The target was the vanillic acid non-oxidative decarboxylation protein from Bacillales: MEYYKNKVSWCPICDQGWIEIIKHKNTKELFVWCSECESCWEHPLSSSQKMKAGSIFATDGQIEEPTDPEIQLMKWSNYILKT

The starting binder was an antibody Fv, its heavy chain (HC) and light chain (LC) each numbered sequentially: VH: QVQLQQPGTELVNPGASLKMSCKTSGYSIILGSIHWVKQTPGQGLEWIGAIFPNIGFISYSQKFKGKATLTTDTSSSTAYMQLSSLTSEDSAVYYCARNVEKNKQYWGQGTSVTVSS VL: QIVLTQSPSSLAVSVGEKVTLSCKSSQSVLLEAKNGDLLAWYQQKSGRSPKLLLHWASTRASGVPDRFTGSGSGTDFTLTISSVKAEDLAVYYCQQGLNRVYTFGGGTKLEIK

The predicted pose of the binder on its target:
Amino acid sequence: MEYYKNKVSWCPICDQGWIEIIKHKNTKELFVWCSECESCWEHPLSSSQKMKAGSIFATDGQIEEPTDPEIQLMKWSNYILKT
Amino acid sequence: QVQLQQPGTELVNPGASLKMSCKTSGYSIILGSIHWVKQTPGQGLEWIGAIFPNIGFISYSQKFKGKATLTTDTSSSTAYMQLSSLTSEDSAVYYCARNVEKNKQYWGQGTSVTVSS
Amino acid sequence: QIVLTQSPSSLAVSVGEKVTLSCKSSQSVLLEAKNGDLLAWYQQKSGRSPKLLLHWASTRASGVPDRFTGSGSGTDFTLTISSVKAEDLAVYYCQQGLNRVYTFGGGTKLEIK
């Protein structure tokens, strides 16, 4: 089962999906993205700014769930919404 | 269950301001988006604006910039829309609506506003 | 501002007939990041709030019957009701949301003979 584990906001671009913390599989860099419209941002707070979609397809869409320690190291844990 | 409760009717004087409420329940008000829509009797739907409370983003229709102001009050779980400088052209039904889940949208029952002549 | 023009403005059909409603946009409503159209369809019955039928041009919202289908891309969109039922008496609106600004079409009134 797939859940929105690390939701940080509702996507203002498409208004149809959650923005969540995710990790590039190859670079191991954390970012945030809307799984519905694939818009992405470098930081949880950037979603209100003018957005250019990052191209996760240039990496063949290789993403994975970050671990809790990875999120904590980035100091992003406080952006995760309680549902 | 997600619900949006709006007052049924508002009667107001021309020139006044009106702050109407949209009380949310069943899902935290900071989650998702809240939209406001105007419908004049016998006419279509007109989008007024939307607020994304978690990120503080607000977008307005150009027609309603300066006319409508959207806010939320997290402590009371209530979204508000204030209309300024009311005229008879503001007499309409006003809906709030919420996007909080994939494939689901929730609507209030609407507030019928009458601006007396 | 993106203008949505719906046609026809009204029509009447018998139960069981196929209905096709048009929505034309003054400019593309394509969201390039997803390569998908930010176009929705709504149903509004008399005295009631609007109800979301379709989003992403063709994706049905939860609980919407299979007889409602959406098609089209770019600027030309269609809502099809494959076999109209009496409960489908309503006004149907399209809506776009590109660039965080939303507009509705003027609506199509569907009547049942």

All structures and outcomes described here were computed, and none was measured.

## Trial 1: HC 27 and 52

All told, the HC Y27M + HC F52S variant was predicted to bind the target more weakly than the starting design, which remained the current lead. HC Tyr27 had only grazed the target's Lys7 and Trp18, whereas HC Phe52 in CDR-H2 had packed against its Trp10, Pro12 and Asp15. Serine cannot replace that broad aromatic surface, a plausible cost. However, the variant could not be placed reliably on the target, and neither mutation was tested alone.

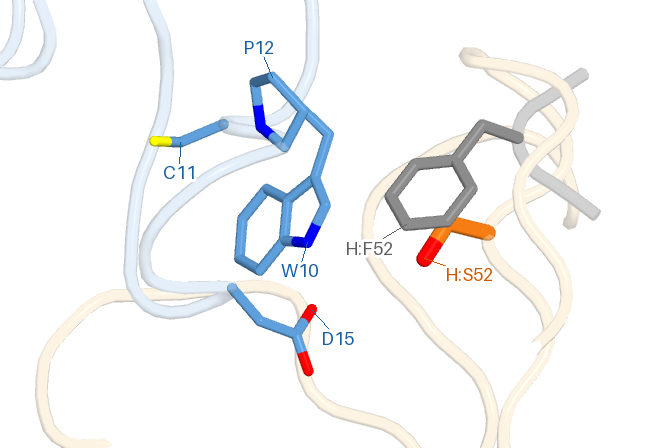
HC F52S near target Trp10, Cys11, Pro12 and Asp15, with the old side chain gray, the new one orange and target residues blue. Here and below, any dashes link polar atoms that lie close in one sampled model; the description keeps to bonds found in a majority of the models.

## Trial 2: HC 32 and 33

According to the prediction, HC G32L + HC S33R made the binder far worse at holding the target, and the pair was dropped. In CDR-H1, Gly32 had lain lightly against target Trp10 and Trp18, while Ser33 had hydrogen-bonded to target Asp15. No trustworthy binding arrangement emerged for the variant. Arginine might seem a natural partner for aspartate, but either enlarged side chain could have crowded this spot.

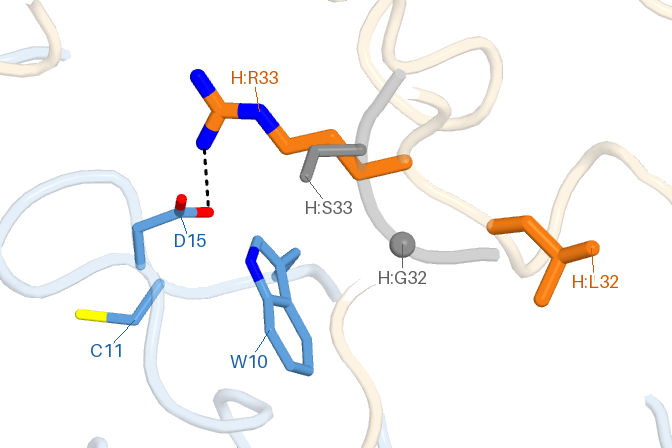
HC G32L + HC S33R beside target Trp10, Cys11 and Asp15.

## Trial 3: HC 32

The HC G32S mutation compromised predicted affinity for the target and was not kept. The new serine still brushed target Trp10 but lost glycine's faint contact with Trp18. Since even this small addition was unfavorable, the position probably needed glycine's lack of bulk or its unusual backbone freedom.

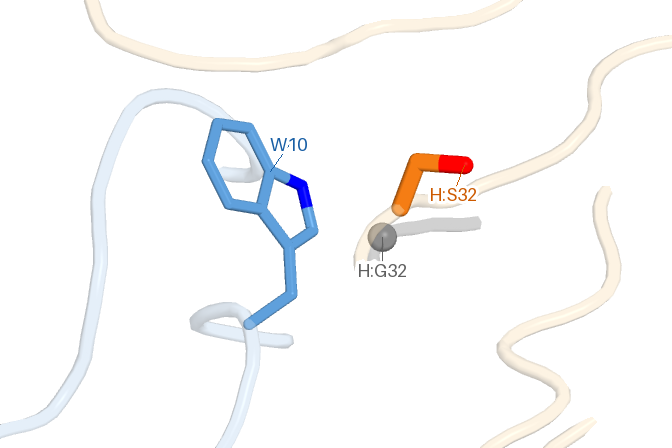
HC G32S next to target Trp10.

## Trial 4: HC 102

With HC K102P, predicted binding improved, and this variant became the current lead. Lys102 in CDR-H3 had packed against target Glu36 and formed a salt bridge with it. Proline gave that up and settled against target Tyr4 and Trp18. Elsewhere, HC Tyr27 gained packing on target Thr83, and LC Arg100 gained a hydrogen bond to the backbone of target Pro12.

Proline's ring suits aromatic neighbors and can also stiffen a loop. Either effect may have outweighed the salt bridge, since charge pairs exposed to water often contribute little.

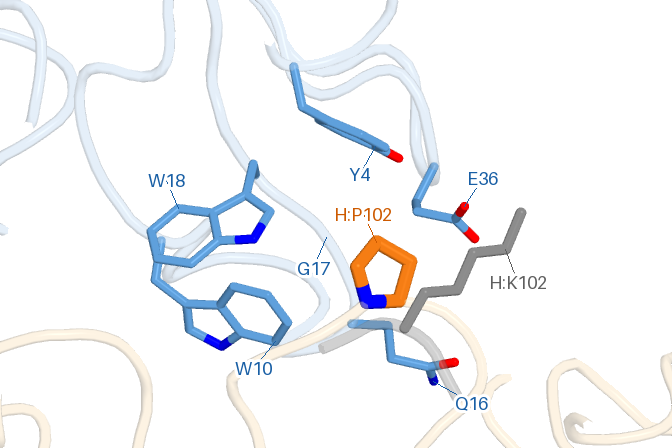
HC K102P among target Tyr4, Trp10, Gln16, Gly17, Trp18 and Glu36.

## Trial 5: HC 28

Predicted affinity for the HC S28H variant stayed about the same, so the current lead kept its serine. Neither residue made a lasting contact with the target, which suggested that this CDR-H1 position had room for a ring but offered it no partner.

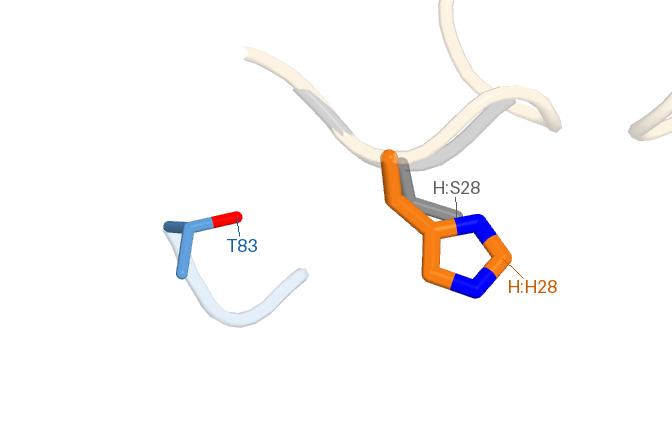
HC S28H with target Thr83.

## Trial 6: LC 100

Swapping in LC R100S left an about equally good binder in the prediction, and the mutation was not adopted. Like the arginine in CDR-L3, serine hydrogen-bonded to the backbone of target Pro12, so a long, positive side chain appeared unnecessary. HC Tyr27 lost its packing on target Thr83 and HC Pro102 its packing on target Trp18, a caution against crediting those contacts too heavily.

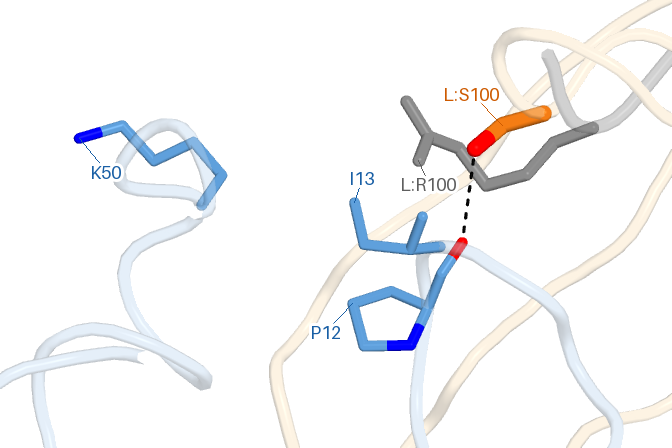
LC R100S near target Pro12, Ile13 and Lys50.

## Trial 7: HC 33 and LC 100

All told, the HC S33Q + LC R100M variant was expected to bind the target far more weakly, and it was discarded. HC Ser33 had hydrogen-bonded to target Asp15, and LC Arg100 to the backbone of target Pro12. The variant's position on the target was too uncertain to assign new contacts. Glutamine may have been too long for serine's place. LC position 100 had tolerated serine, but that did not clear methionine, so the cause remained open.

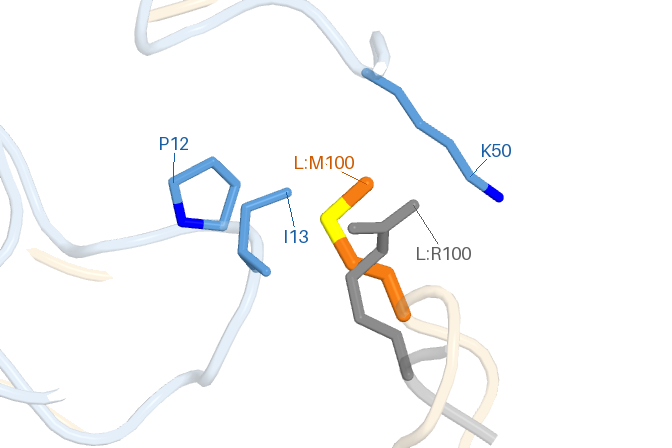
LC R100M near target Pro12, Ile13 and Lys50.

## Trial 8: LC 34

According to the prediction, LC K34R made the binder no better or worse at holding the target, and lysine stayed. Lys34 in CDR-L1 had hydrogen-bonded to the backbone of target Glu36 and packed on Glu36 and Cys37. Arginine preserved the hydrogen bond and the Cys37 packing, lost the Glu36 packing, and added a backbone-to-backbone hydrogen bond with Cys37. These long, basic residues seemed to do much the same job.

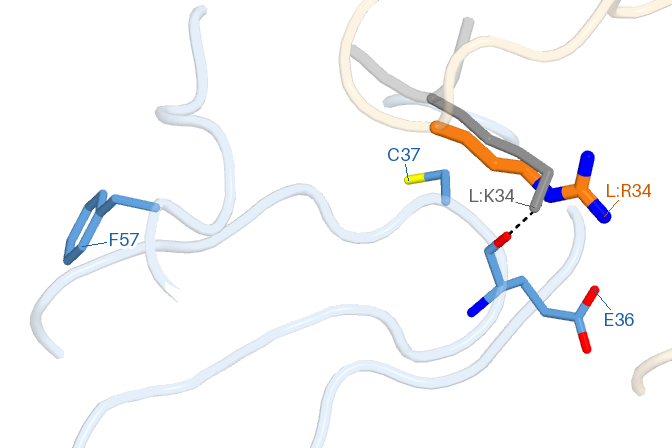
LC K34R with target Glu36, Cys37 and Phe57.

## Trial 9: HC 32

The HC G32P mutation severely compromised predicted affinity and was rejected. Glycine had made only glancing contact with target Trp10 and Trp18, yet its replacement left no dependable model of the complex. Proline adds bulk and restricts the backbone, so the result fit both explanations offered for serine. A residue with little direct contact can still matter for the shape of its loop.

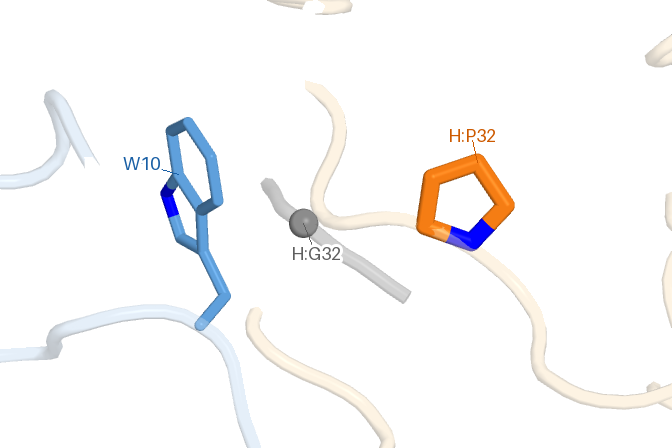
HC G32P beside target Trp10, with the variant overlaid on the earlier design's pose.

## Trial 10: HC 33 and LC 32

With HC S33K + LC E32V, modelled binding weakened sharply, and the current lead was unchanged. LC Glu32 had no stable contact with the target, while HC Ser33 had supplied its hydrogen bond to target Asp15. The variant found no convincing placement. Arginine, glutamine and lysine at HC position 33 had now each accompanied a large predicted loss. This suggested that a short hydrogen-bond donor fit best, although each had come with a second mutation.

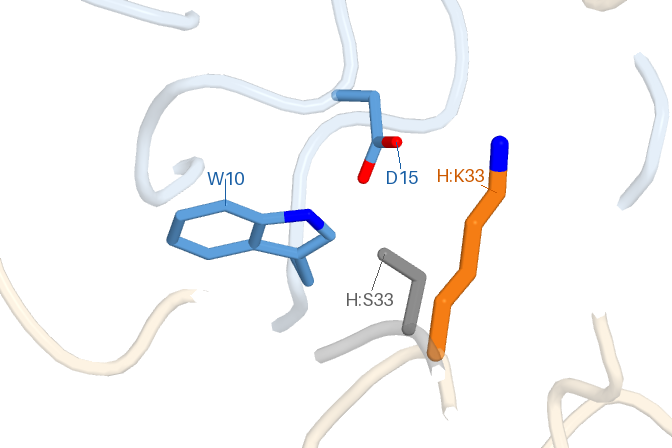
HC S33K beside target Trp10 and Asp15, with the variant overlaid on the earlier design's pose.

## Trial 11: HC 100 and LC 38

Predicted affinity for the HC V100I + LC L38V variant went down, and neither mutation was retained. In CDR-H3, Ile100 kept valine's backbone hydrogen bond to target Trp18 but lost the packing against it. In CDR-L1, Leu38 had packed on target Cys14, whereas valine merely skimmed Gln16.

Other contacts shifted too: HC Pro102 moved from target Trp18 to Glu36, HC Tyr27 moved from Thr83 to Trp18, and HC Asn54 gained a hydrogen bond to Ser9. The larger isoleucine may have disturbed the fit around Trp18, but the two mutations could not be separated.

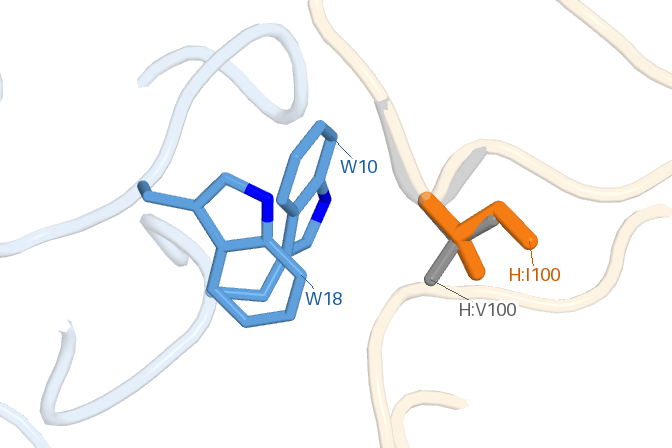
HC V100I with target Trp10 and Trp18.

## Trial 12: HC 99

Swapping in HC N99D left a far weaker binder in the prediction, so asparagine was kept. Asn99 in CDR-H3 had packed on target Trp10 and Asp15 and hydrogen-bonded to Asp15. The variant gave no credible bound arrangement. Aspartate is nearly the same shape, but it lacks the amide's hydrogen-bond donor and would set one negative charge against another, the likely reason for the loss.

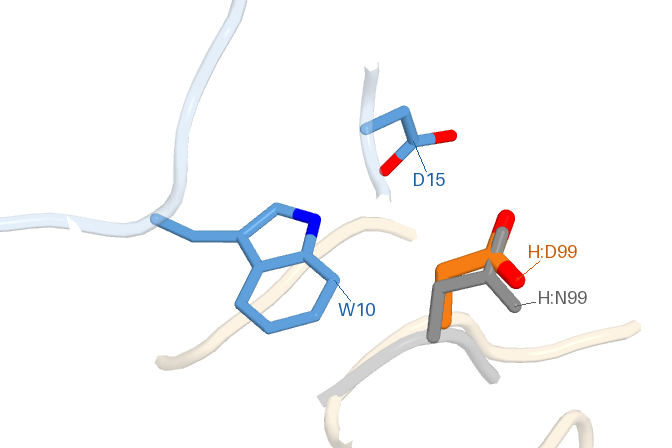
HC N99D next to target Trp10 and Asp15.

## Trial 13: HC 54

All told, the HC N54E variant was predicted to bind the target more strongly, and it became the current lead. Asn54 in CDR-H2 had just reached target Val8 and Ser9, and the longer glutamate also brushed Trp10. Meanwhile, HC Tyr27 gained packing on target Trp18 and LC Trp56 on target Glu36, while HC Phe52 lost its packing on Trp10. Glutamate's own faint contacts did not explain the gain, which may have reflected a small resettling of the interface.

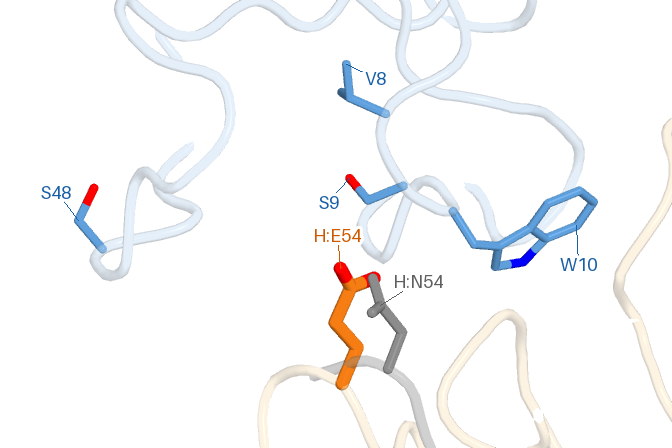
HC N54E near target Val8, Ser9, Trp10 and Ser48.

## Trial 14: HC 57

According to the prediction, HC F57I left the binder's hold on the target about the same, and it was not carried forward. The CDR-H2 phenylalanine had made no consistent contact, and isoleucine only grazed target Lys50. LC Leu38 also lost packing on target Gln16. Either hydrophobic side chain seemed acceptable at this edge of the interface.

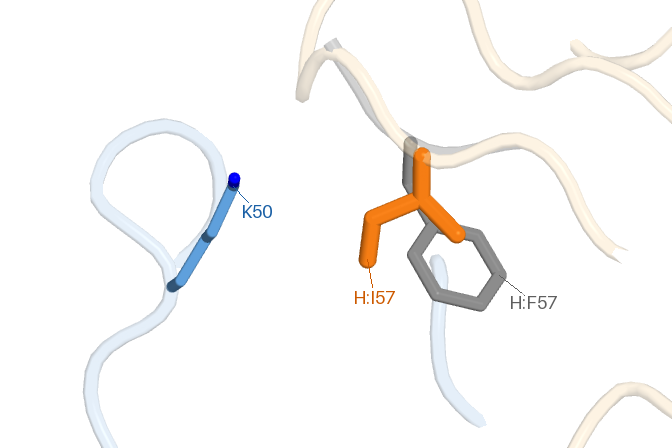
HC F57I with target Lys50.

## Trial 15: LC 33 and 102

The LC A33P + LC Y102W mutations boosted predicted affinity, and both entered the current lead. Ala33 in CDR-L1 had been in slight contact with target Cys37, Glu38 and Ser39, whereas proline packed against Glu38 and Ser39. In CDR-L3, Tyr102 had hydrogen-bonded to target Asp15, which tryptophan only brushed. Closer packing and a stiffer CDR-L1 offered one explanation, but without single mutants the gain belonged to the pair.

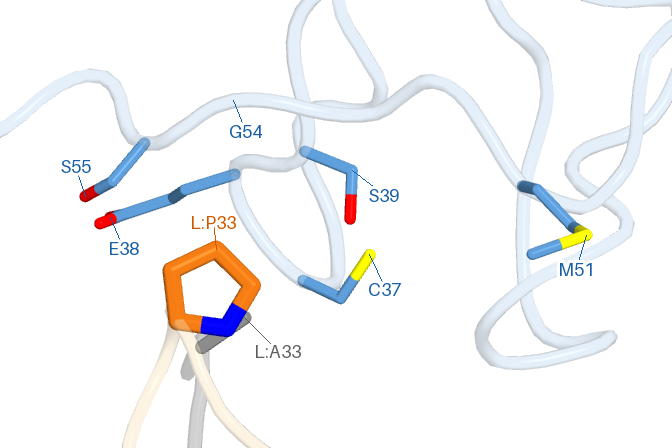
LC A33P among target Cys37, Glu38, Ser39, Met51, Gly54 and Ser55.

## Trial 16: LC 38

With LC L38G, predicted binding held roughly steady, and the current lead kept leucine. Leu38 had packed on target Gln16, while glycine made no persistent contact. LC Lys34 gained packing on target Glu38 but lost its hydrogen bond to the Glu36 backbone, and LC Trp56 gained a hydrogen bond to Gln16. Packing was lost between HC Val100 and target Trp18, and between LC Leu31 and target Ile13.

Leucine thus appeared dispensable in this background. That pointed toward HC V100I as the problem in trial 11, without proving it.

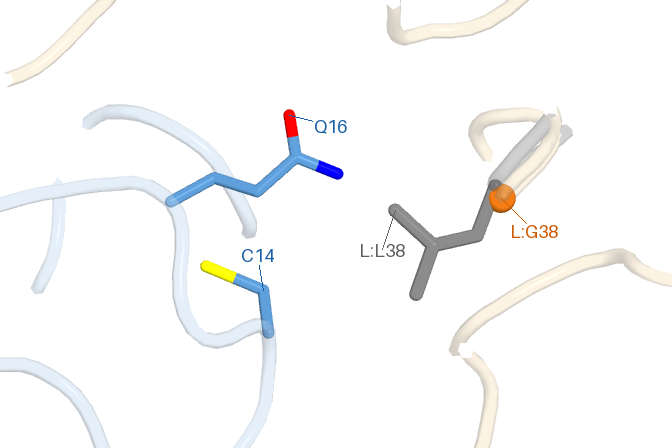
LC L38G beside target Cys14 and Gln16.

## The final design

The best design carried HC N54E + HC K102P + LC A33P + LC Y102W. It had a confidently modelled interface and was predicted to bind far better than the starting design.

Its sequence was: VH: QVQLQQPGTELVNPGASLKMSCKTSGYSIILGSIHWVKQTPGQGLEWIGAIFPEIGFISYSQKFKGKATLTTDTSSSTAYMQLSSLTSEDSAVYYCARNVEPNKQYWGQGTSVTVSS VL: QIVLTQSPSSLAVSVGEKVTLSCKSSQSVLLEPKNGDLLAWYQQKSGRSPKLLLHWASTRASGVPDRFTGSGSGTDFTLTISSVKAEDLAVYYCQQGLNRVWTFGGGTKLEIK

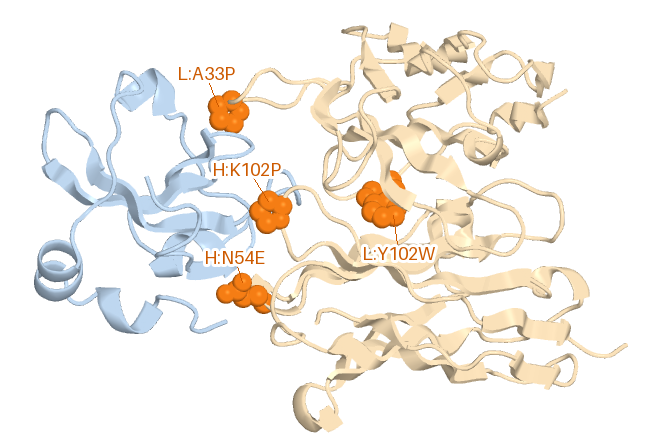
The whole final complex, with the target pale blue, the binder pale orange and side chains that differ from the start as orange spheres.

## What the target wanted

The predictions favored compact, uncharged hydrogen-bond donors around target Asp15, supplied by HC Ser33, His35 and Asn99. Around them, hydrophobic and ring-shaped side chains covered the target: HC Phe52 and Ile55 met Pro12, HC Tyr27, Leu31, Val100 and Pro102 met Trp18, and LC Leu31 met Ile13 and Cys14.

Target Gln16 and the stretch from Glu36 to Ser39 took a mixture of packing and hydrogen bonds from LC Pro33, Lys34, His55 and Trp56. Lysine and arginine served about equally at LC 34, as did arginine and serine at LC 100. Proline was favored over lysine at HC 102, and glutamate over asparagine at HC 54, while LC Pro33 and Trp102 were supported only together. HC 28, HC 57 and LC 38 tolerated the single substitutions tried.

The clearest things to avoid were replacing HC Gly32 and putting a negative charge at HC 99. On the less certain evidence of paired mutations, the predictions also argued against long side chains at HC 33, a small one at HC 52 and extra bulk at HC 100.